# Editing an antibody Fv against a bacterial DUF488 domain-containing protein

Target sequence: MSREARIRVARIYDDVEPDDGQRVLVDRIWPRGIRKDDPRVGIWCKGVAPSTELRQWYHHQPERFDEFAARYEAELSGSAALAELHTLAQGGVVTLVTATREVAGSHVAVLANLLKAR

Starting Fv, with heavy (H:) and light (L:) chains each numbered sequentially: VH: QVQLVQSGAEVKKPGASVKVSCKAFGYTFTIYNLHWVRQAPGQGLEWVGWIDPNDGDTNYAQKFQGRVTMTRDTSISTAYMELSRLRSDDTAVYYCARLIFNVPNPRNGNYWGQGTMVTVSS VL: DIQMTQSPSSVSASVGDRVTIACRASQSLKKFLNWYQQRPGKAPQLLIYAASKLQSGVPSRFSGSGSGTDFTLTINSLQPEDFATYYCQQAYRRSATFGGGTKLEIK

In silico complex, binder last:
């Protein structure tokens, strides 16, 4: 399988699909309306989420995305949580999940690219 | 080589409390929930609950609500389960475990501690 | 909460027999059901995940099937080491629930 077929992205509210593999919630804050045992969460990997400061600075302003991505990648340097995600991706499909409405302009897009590159 | 290593056997009297520890090795402790599962002699497996080591959040089976407290110390990669107001029917082996949920990914493996025998006797 | 019903609670069988163990859930698990083998004095060991996928090192005489609410574990041609207790576990919701167990006894 290609590297791209191993990494998927979804919103937390999307139903669990057989092809999702390991779902991993990558938000810092637990999504509203999601019970602790909800199947859509999978693993909550809070530690790969952007810092609160970076998230607030970005505030989903598309013109800032390139700088956001660079700063976020710097935050992830040496991250044990990111290393664990790489290990999961080596074992099969990983679906990164987020409550964020605009997935393409979010930290999930940055994470997906990082995981595909390795 | 993920490993979960639990504290030793305990003997307690009814009404007392017990605190069992589970030290994690070989993975990033804060990413995976740790489950506690018990088994009374000659009986089946009974889920007690889980702790999310990242923030200390918990989810307890209703049967244990109000008597169980799960905690962790991330600096030493250790989870704890404390059960209070012990009764003779709390006599069981208590396991900590990482369990697979809703995923066909064998890299997110299933790992059990060796178990801790807790005996509650008058 | 999801309730798991496992049957039979015990079965007597001989080496070489074929044994089938059933597990029923109170709601759909899709394919997310695990089977464990537990030998006396030992922690449970994962045998099958995702209803039908064998854990590494598990002999091919073990197989799992089913989806939704009805699942089976089948052991073809029992071996002496297979006499143990077997548990199903719903792996759909993140709050584990186990079946009551099936003790497989010799003869």
């Amino acid at each position: 399988m290609s590297r791209e077929a191993r990494i998927r992205v979804a919103r937390i509210y999307d139903d669990v699909e057989p092809d999702d593999g390991q779902r991993v919630l990558v938000d810092r804050i637990w999504p509203r309306g999601i019970r602790k045992d909800d199947p859509r969460v999978g693993i909550w990997c809070k530690g790969v989420a952007p810092s609160t400061e970076l998230r607030q600075w970005y505030h989903h302003q598309p013109e800032r995305f390139d700088e956001f991505a660079a700063r976020y990648e710097a935050e992830l340097s040496g991250s044990a949580a990111l290393a664990e995600l790489h290990t999961l991706a080596q074992g099969g499909v990983v679906t990164l999940v987020t409550a964020t409405r605009e997935v393409a302009g979010s930290h999930v897009a940055v994470l997906a690219n990082l995981l595909k590159a390795r | 080589q993920v490993q979960l290593v639990q504290s030793g056997a305990e003997v307690k009297k009814p009404g007392a409390s017990v605190k069992v520890s589970c030290k994690a090795f070989g993975y990033t402790f804060t990413i995976y929930n740790l489950h506690w599962v018990r088994q009374a002699p000659g009986q089946g497996l009974e889920w007690v609950g889980w702790i999310d080591p990242n923030d200390g959040d918990t989810n307890y089976a209703q049967k244990f609500q109000g008597r169980v407290t799960m905690t962790r110390d991330t600096s030493i990669s250790t989870a704890y389960m404390e059960l209070s107001r012990l009764r003779s029917d709390d006599t069981a082996v208590y396991y900590c475990a990482r369990l697979i949920f809703n995923v066909p990914n064998p890299r997110n493996g299933n790992y059990w501690g060796q178990g801790t025998m807790v005996t509650v006797s008058s | 909460d999801i309730q798991m019903t496992q049957s039979p609670s015990s079965v007597s069988a001989s080496v070489g027999d074929r044994v089938t163990i059933a597990c029923r859930a109170s709601q759909s698990l899709k394919k997310f059901l695990n089977w464990y083998q537990q030998r006396p004095g030992k922690a449970p060991q994962l045998l099958i995940y995702a209803a039908s996928k064998l854990q590494s090192g598990v002999p091919s005489r073990f197989s799992g099937s089913g989806s939704g609410t009805d699942f089976t574990l089948t052991i073809n041609s029992l071996q002496p080491e297979d006499f143990a207790t077997y548990y199903c576990q719903q792996a759909y919701r993140r709050s584990a629930t186990f079946g009551g167990g099936t003790k497989l006894e010799i003869k």

All structures and outcomes were computed rather than measured, with each effect inferred from a predicted interface.

## CDR-H3 and its partner loops

The first mutant combined H:p.Arg107Glu and L:p.Arg94Gln. In the starting template, H:Arg107 hydrogen-bonded to target Gln90 and the Thr87 backbone, while L:Arg94 bonded to the target backbone at Lys36, Asp37 and Gly42. Modelled in complex, this variant was seemingly a far weaker binder. It had no reliable pose, so neither arginine could be singled out.

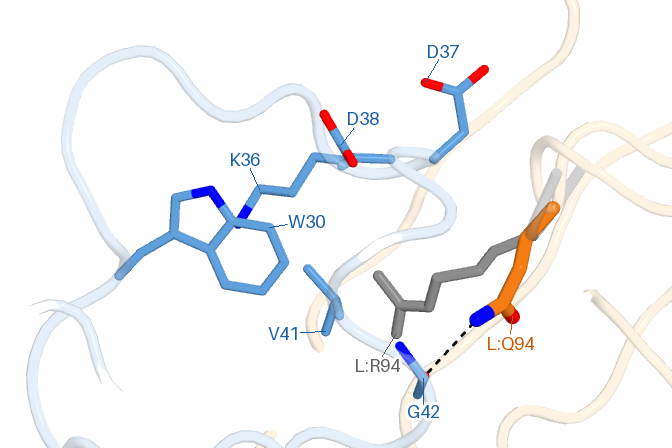
L:p.Arg94Gln near target Lys36, Asp37 and Gly42, with the old side chain gray, the new one orange and target residues blue. Throughout, dashed lines are the polar contacts of just the one model drawn; the text follows the consensus of the predictions, so the two can differ.

Next, H:p.Pro106His and H:p.Asn108Met accompanied L:p.Arg94Ile. H:Pro106 had grazed target Gly91, and H:Asn108 had hydrogen-bonded to target Gln22. In short, much worse binding was predicted. The placement was uncertain, but isoleucine cannot replace the side-chain hydrogen bonds of L:Arg94, which may have contributed.

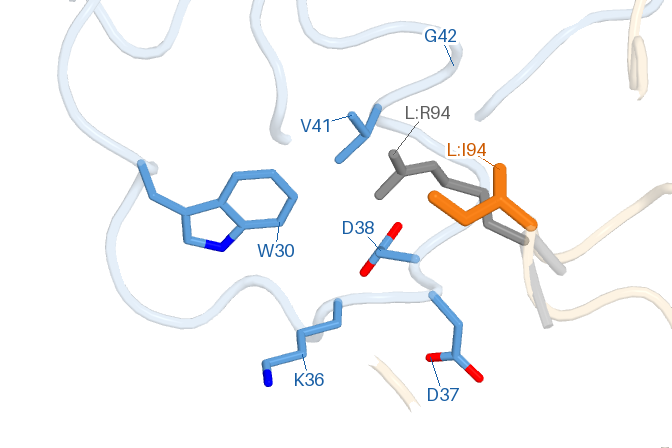
L:p.Arg94Ile beside target Lys36, Asp37 and Gly42.

L:p.Arg94Ile was also combined with H:p.Asn102Tyr and H:p.Arg107Val. All three original residues bonded to the target backbone, H:Asn102 doing so at Pro39. With these edits applied, binding was expected to fall sharply. No dependable complex emerged, although the repeated loss of L:Arg94 suggested a shared cause.

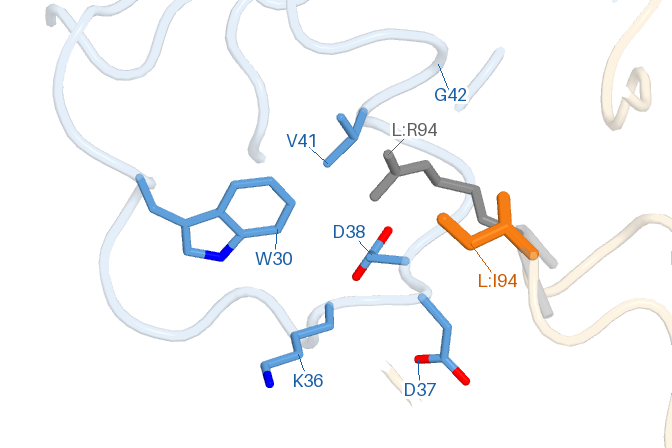
L:p.Arg94Ile with target Trp30, Asp38 and Val41.

H:p.Asn54Asp, at a CDR-H2 residue resting against target Lys46, was paired with H:p.Arg107Asn. In the calculations, the pair appeared to compromise binding severely. An aspartate near a lysine might have seemed favorable, and without a trustworthy pose the loss remained unexplained.

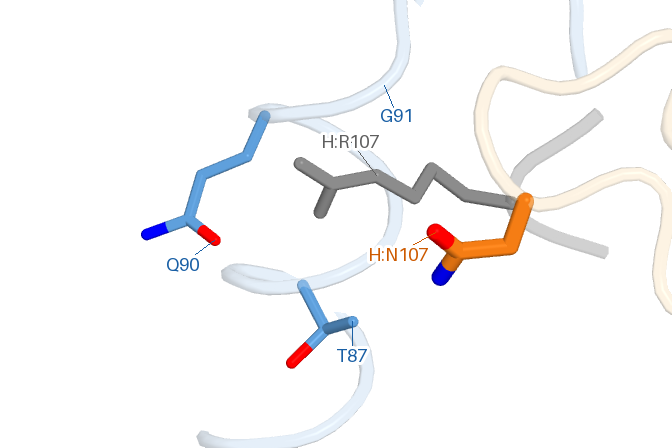
H:p.Arg107Asn laid onto the template's pose, near target Thr87, Gln90 and Gly91.

H:p.Val103Leu and H:p.Asn105Thr altered two residues touching target Gln22; H:Asn105 also bonded to the target Leu88 backbone. With both in place, predicted binding was far weaker than for the template. The pose was unresolved, but a bulkier leucine or the shorter reach of threonine may have spoiled the loop's fit.

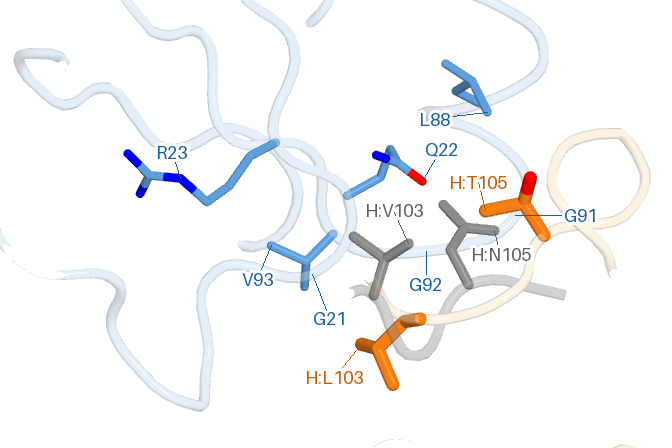
H:p.Val103Leu and H:p.Asn105Thr around target Gln22 and Leu88.

## The target's Glu84 helix and Gln22 strand

H:p.Tyr32Val, H:p.Asn105Ser and H:p.Arg107Gln changed two of those CDR-H3 backbone contacts and a CDR-H1 tyrosine that lay against target Ile43 and hydrogen-bonded to Glu84. When introduced, they impaired modelled binding. H:Val32 retained only target Ile43, H:Ser105 merely brushed Gly91, and H:Asn108 lost its bond to Gln22. These losses probably outweighed new bonds from H:Gln107 to the target backbone at Gly92 and Val93.

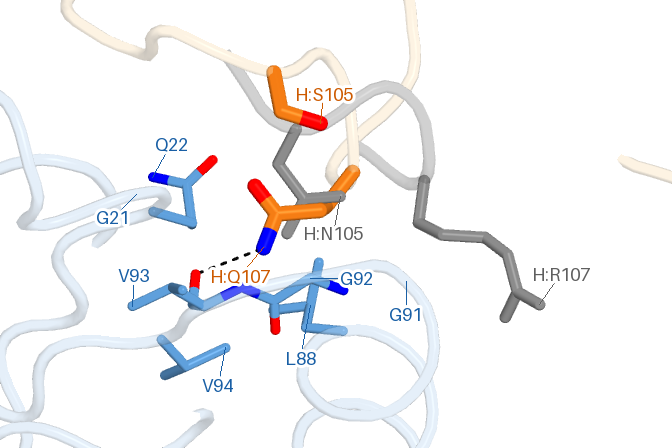
H:p.Arg107Gln and H:p.Asn105Ser near target Gln22, Gly92 and Val93.

H:p.Ile31Val and H:p.Pro104Ala trimmed one residue contacting target Ala81 and Glu84 and another contacting Gly21. The modelled variant was seemingly a stronger binder and became the template. H:Val31 kept both partners and added target Cys45, whereas H:Ala104 made no persistent contact. Nearby H:Thr28 gained packing against target Ala80 and hydrogen bonds to Glu84. The smaller valine may have let CDR-H1 settle closer to the helix, although neither edit was tested alone.

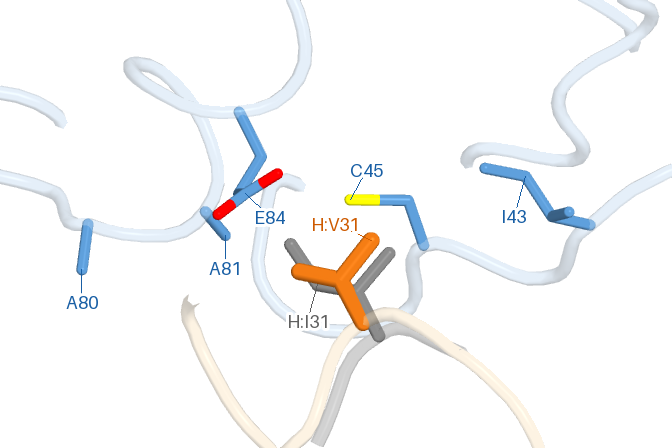
H:p.Ile31Val among target Cys45, Ala81 and Glu84.

The next mutant carried H:p.Asp52Asn, H:p.Val103Ser and L:p.Ser95Asn. In the template, H:Asp52 skimmed target Trp44, H:Val103 now touched Pro18 and Gly21, and L:Ser95 hydrogen-bonded to Asp37. In brief, better binding was predicted, and all three edits were carried forward. H:Asn52 still skimmed target Trp44, and L:Asn95 leaned against Asp37. H:Ser103 hydrogen-bonded to target Gln22, while H:Ala104 and H:Asn105 gained bonds to the backbones of Gly21 and Val93, respectively. A small hydroxyl side chain plausibly suited this polar surface, though its contribution was not isolated.

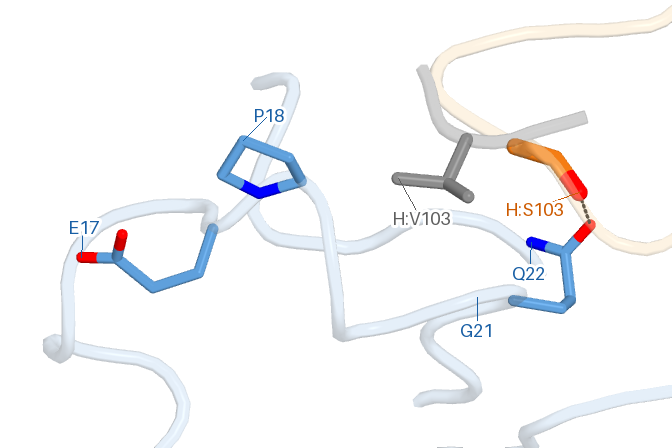
H:p.Val103Ser beside target Pro18, Gly21 and Gln22.

H:p.Val31Ile restored the original residue at the helix, together with H:p.Arg107Asn, where arginine now touched target Leu88 and Gly91 and bonded to Gln90. Binding was expected to stay about flat, and the template was retained. H:Ile31 lacked the contact with target Cys45, and H:Thr28 lost its bonds to the helix. Bonds from H:Asn107 to the target backbone at Thr87, Leu88 and Gln90 may have compensated.

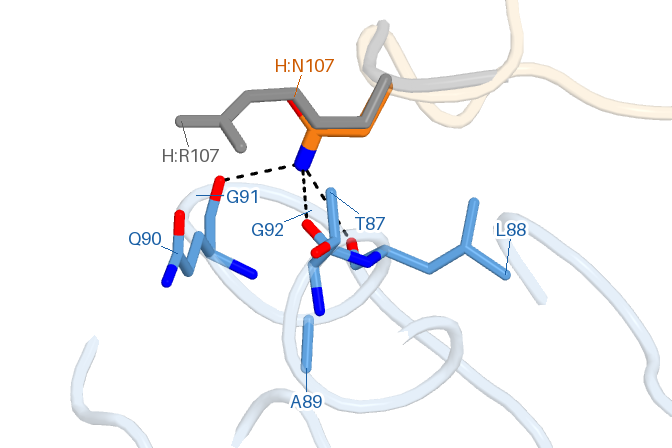
H:p.Arg107Asn with target Thr87, Leu88 and Gln90.

## The target's Lys36–Pro39 segment and surrounding contacts

H:p.Asn54Asp, H:p.Asp57Met and L:p.Ala96Leu were made together. H:Asn54 had contacted target Lys46, H:Asp57 had formed a salt bridge with Lys36, and L:Ala96 had no stable partner. Computationally, the combination appeared to compromise binding greatly. None of the new residues held a lasting contact, and H:Pro106, H:Arg107 and L:Arg93 also lost interactions. Both mutants containing H:Asp54 had thus fared badly, implicating it without proof.

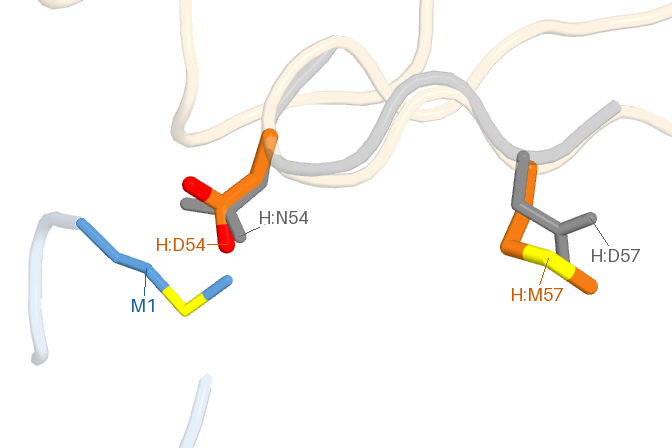
H:p.Asn54Asp and H:p.Asp57Met, with the template laid onto the mutant's pose and target Met1 drawn.

H:p.Asp57Tyr, H:p.Arg107Glu and L:p.Tyr92Trp replaced partners of target Lys36, Gln90 and Pro39, respectively. With these in place, predicted binding roughly matched that of the template, which was kept. H:Tyr57 lay against target Lys36, H:Glu107 against Thr87, Leu88 and Gly91, and L:Trp92 against Val16 and Pro39. Added packing may have offset the missing salt bridge and hydrogen bond.

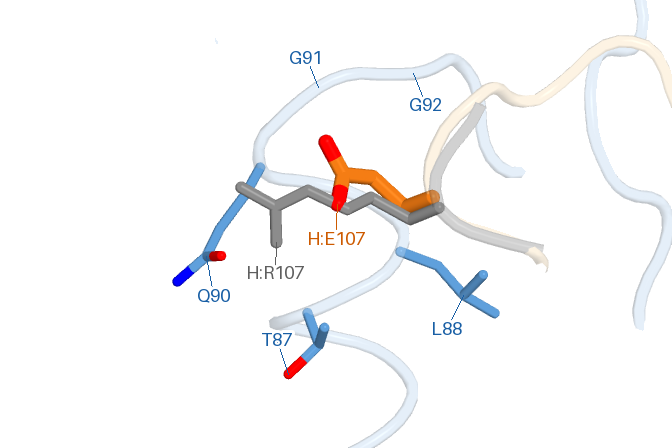
H:p.Arg107Glu near target Thr87, Leu88 and Gly91.

H:p.Asn59Phe, at another residue touching target Lys36, was combined with H:p.Arg107Ser. Their introduction had essentially no effect on modelled binding, and neither was adopted. H:Phe59 contacted target Lys36 and Asp37, while L:Asn95 lost Asp37. H:Ser107 bonded to the target backbone at Thr87 and Gly91, again suggesting that this position did not need a positive charge.

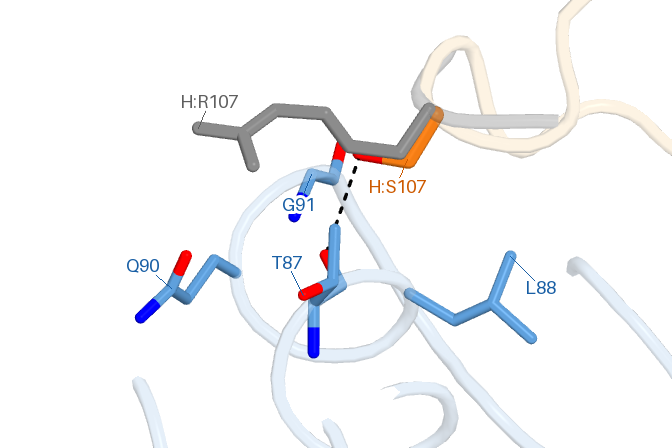
H:p.Arg107Ser beside target Thr87, Leu88 and Gly91.

H:p.Tyr32Leu and H:p.Asn102Gln changed the hydrogen-bond partners of target Glu84 and the Pro39 backbone. In the modelled complex, this mutant was seemingly a weaker binder. H:Leu32, like valine before it, kept target Ile43 but lost Glu84. H:Gln102 preserved its bond, yet H:Ser103 and H:Ala104 lost theirs to target Gln22 and Gly21. The missing phenol, a loop displaced by the longer glutamine, or both could have been responsible.

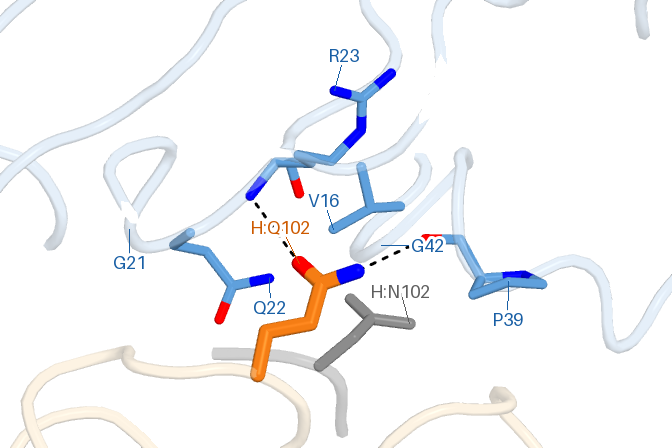
H:p.Asn102Gln among target Gly21, Gln22 and Pro39.

H:p.Asp57Met was then paired with H:p.Asn108Ser, replacing the salt-bridge partner of target Lys36 and a hydrogen-bond partner of Gln22. Put briefly, the prediction was better binding, and this mutant became the template. H:Met57 nestled against target Trp30, Lys36 and Trp44, and H:Asp55 also reached Trp44. H:Ser108 kept the bond to target Gln22, although H:Ala104 lost its bond to Gly21. Flexible, nonpolar methionine probably suited the tryptophans, but its earlier showing alongside H:Asp54 and L:Leu96 indicated that any benefit depended on context.

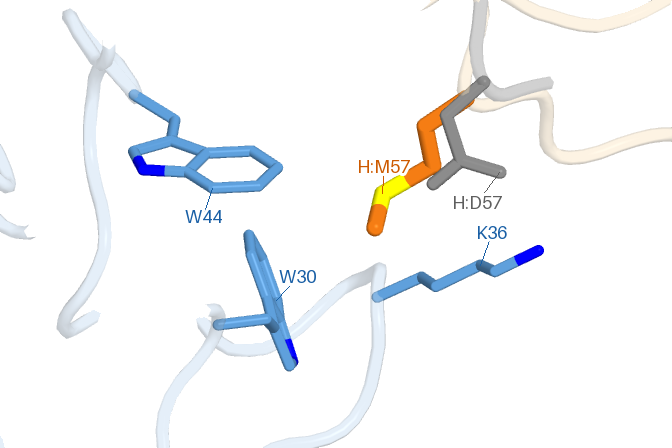
H:p.Asp57Met with target Trp30, Lys36 and Trp44.

H:p.Trp50Gly and L:p.Tyr92Leu replaced aromatic residues lying against target Lys36 and Pro39, respectively. With these applied, binding was expected to go down, and the template stood. L:Leu92 still touched target Pro39, but H:Gly50 made no sustained contact, so lost packing against Lys36 was a plausible cause.

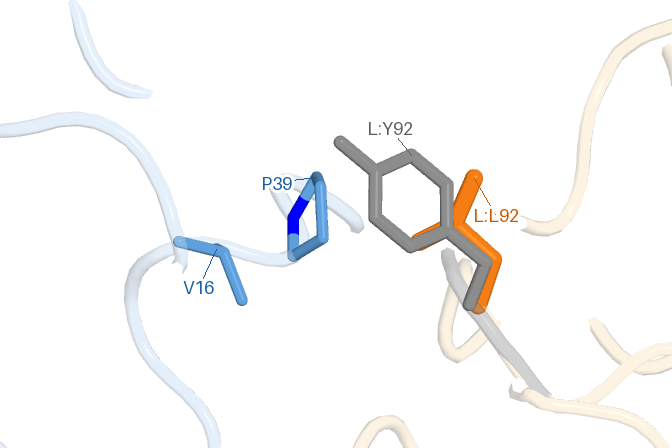
L:p.Tyr92Leu near target Val16 and Pro39.

## The whole interface

The best design carried H:p.Ile31Val, H:p.Asp52Asn, H:p.Asp57Met, H:p.Val103Ser, H:p.Pro104Ala, H:p.Asn108Ser and L:p.Ser95Asn, and was predicted to bind far better than the starting Fv, with a confidently modelled interface.

Final sequence: VH: QVQLVQSGAEVKKPGASVKVSCKAFGYTFTVYNLHWVRQAPGQGLEWVGWINPNDGMTNYAQKFQGRVTMTRDTSISTAYMELSRLRSDDTAVYYCARLIFNSANPRSGNYWGQGTMVTVSS VL: DIQMTQSPSSVSASVGDRVTIACRASQSLKKFLNWYQQRPGKAPQLLIYAASKLQSGVPSRFSGSGSGTDFTLTINSLQPEDFATYYCQQAYRRNATFGGGTKLEIK

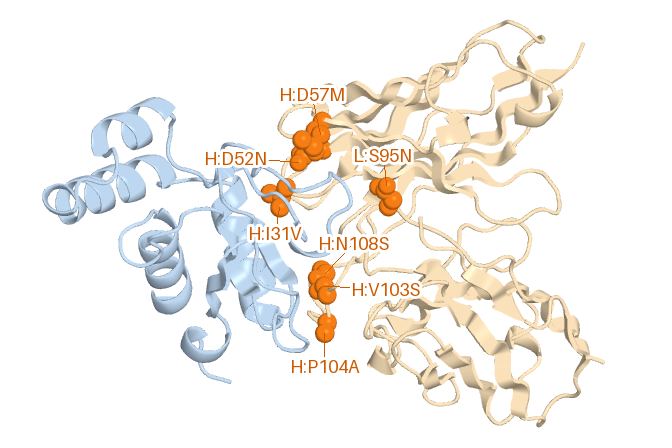
The final complex, with the target pale blue, the binder pale orange and side chains differing from the start shown as orange spheres.

Because edits always came in groups, preferences at single positions remained inferences. At the target's Glu84 helix, the predictions favored compact H:Val31, with hydrogen bonds from H:Thr28 and H:Tyr32. Around target Gln22, they favored small polar residues: H:Ser103, H:Asn105 and H:Ser108. Along the target's Lys36–Pro39 segment, they favored backbone bonds from L:Arg94 and H:Asn102, aromatic packing from H:Trp50, and nonpolar H:Met57 reaching the neighboring tryptophans. H:Arg107 appeared replaceable by several polar residues. The predictions disfavored combinations that removed L:Arg94, H:Tyr32, H:Trp50 or H:Asn105, enlarged H:Asn102, or replaced H:Asn54 with aspartate.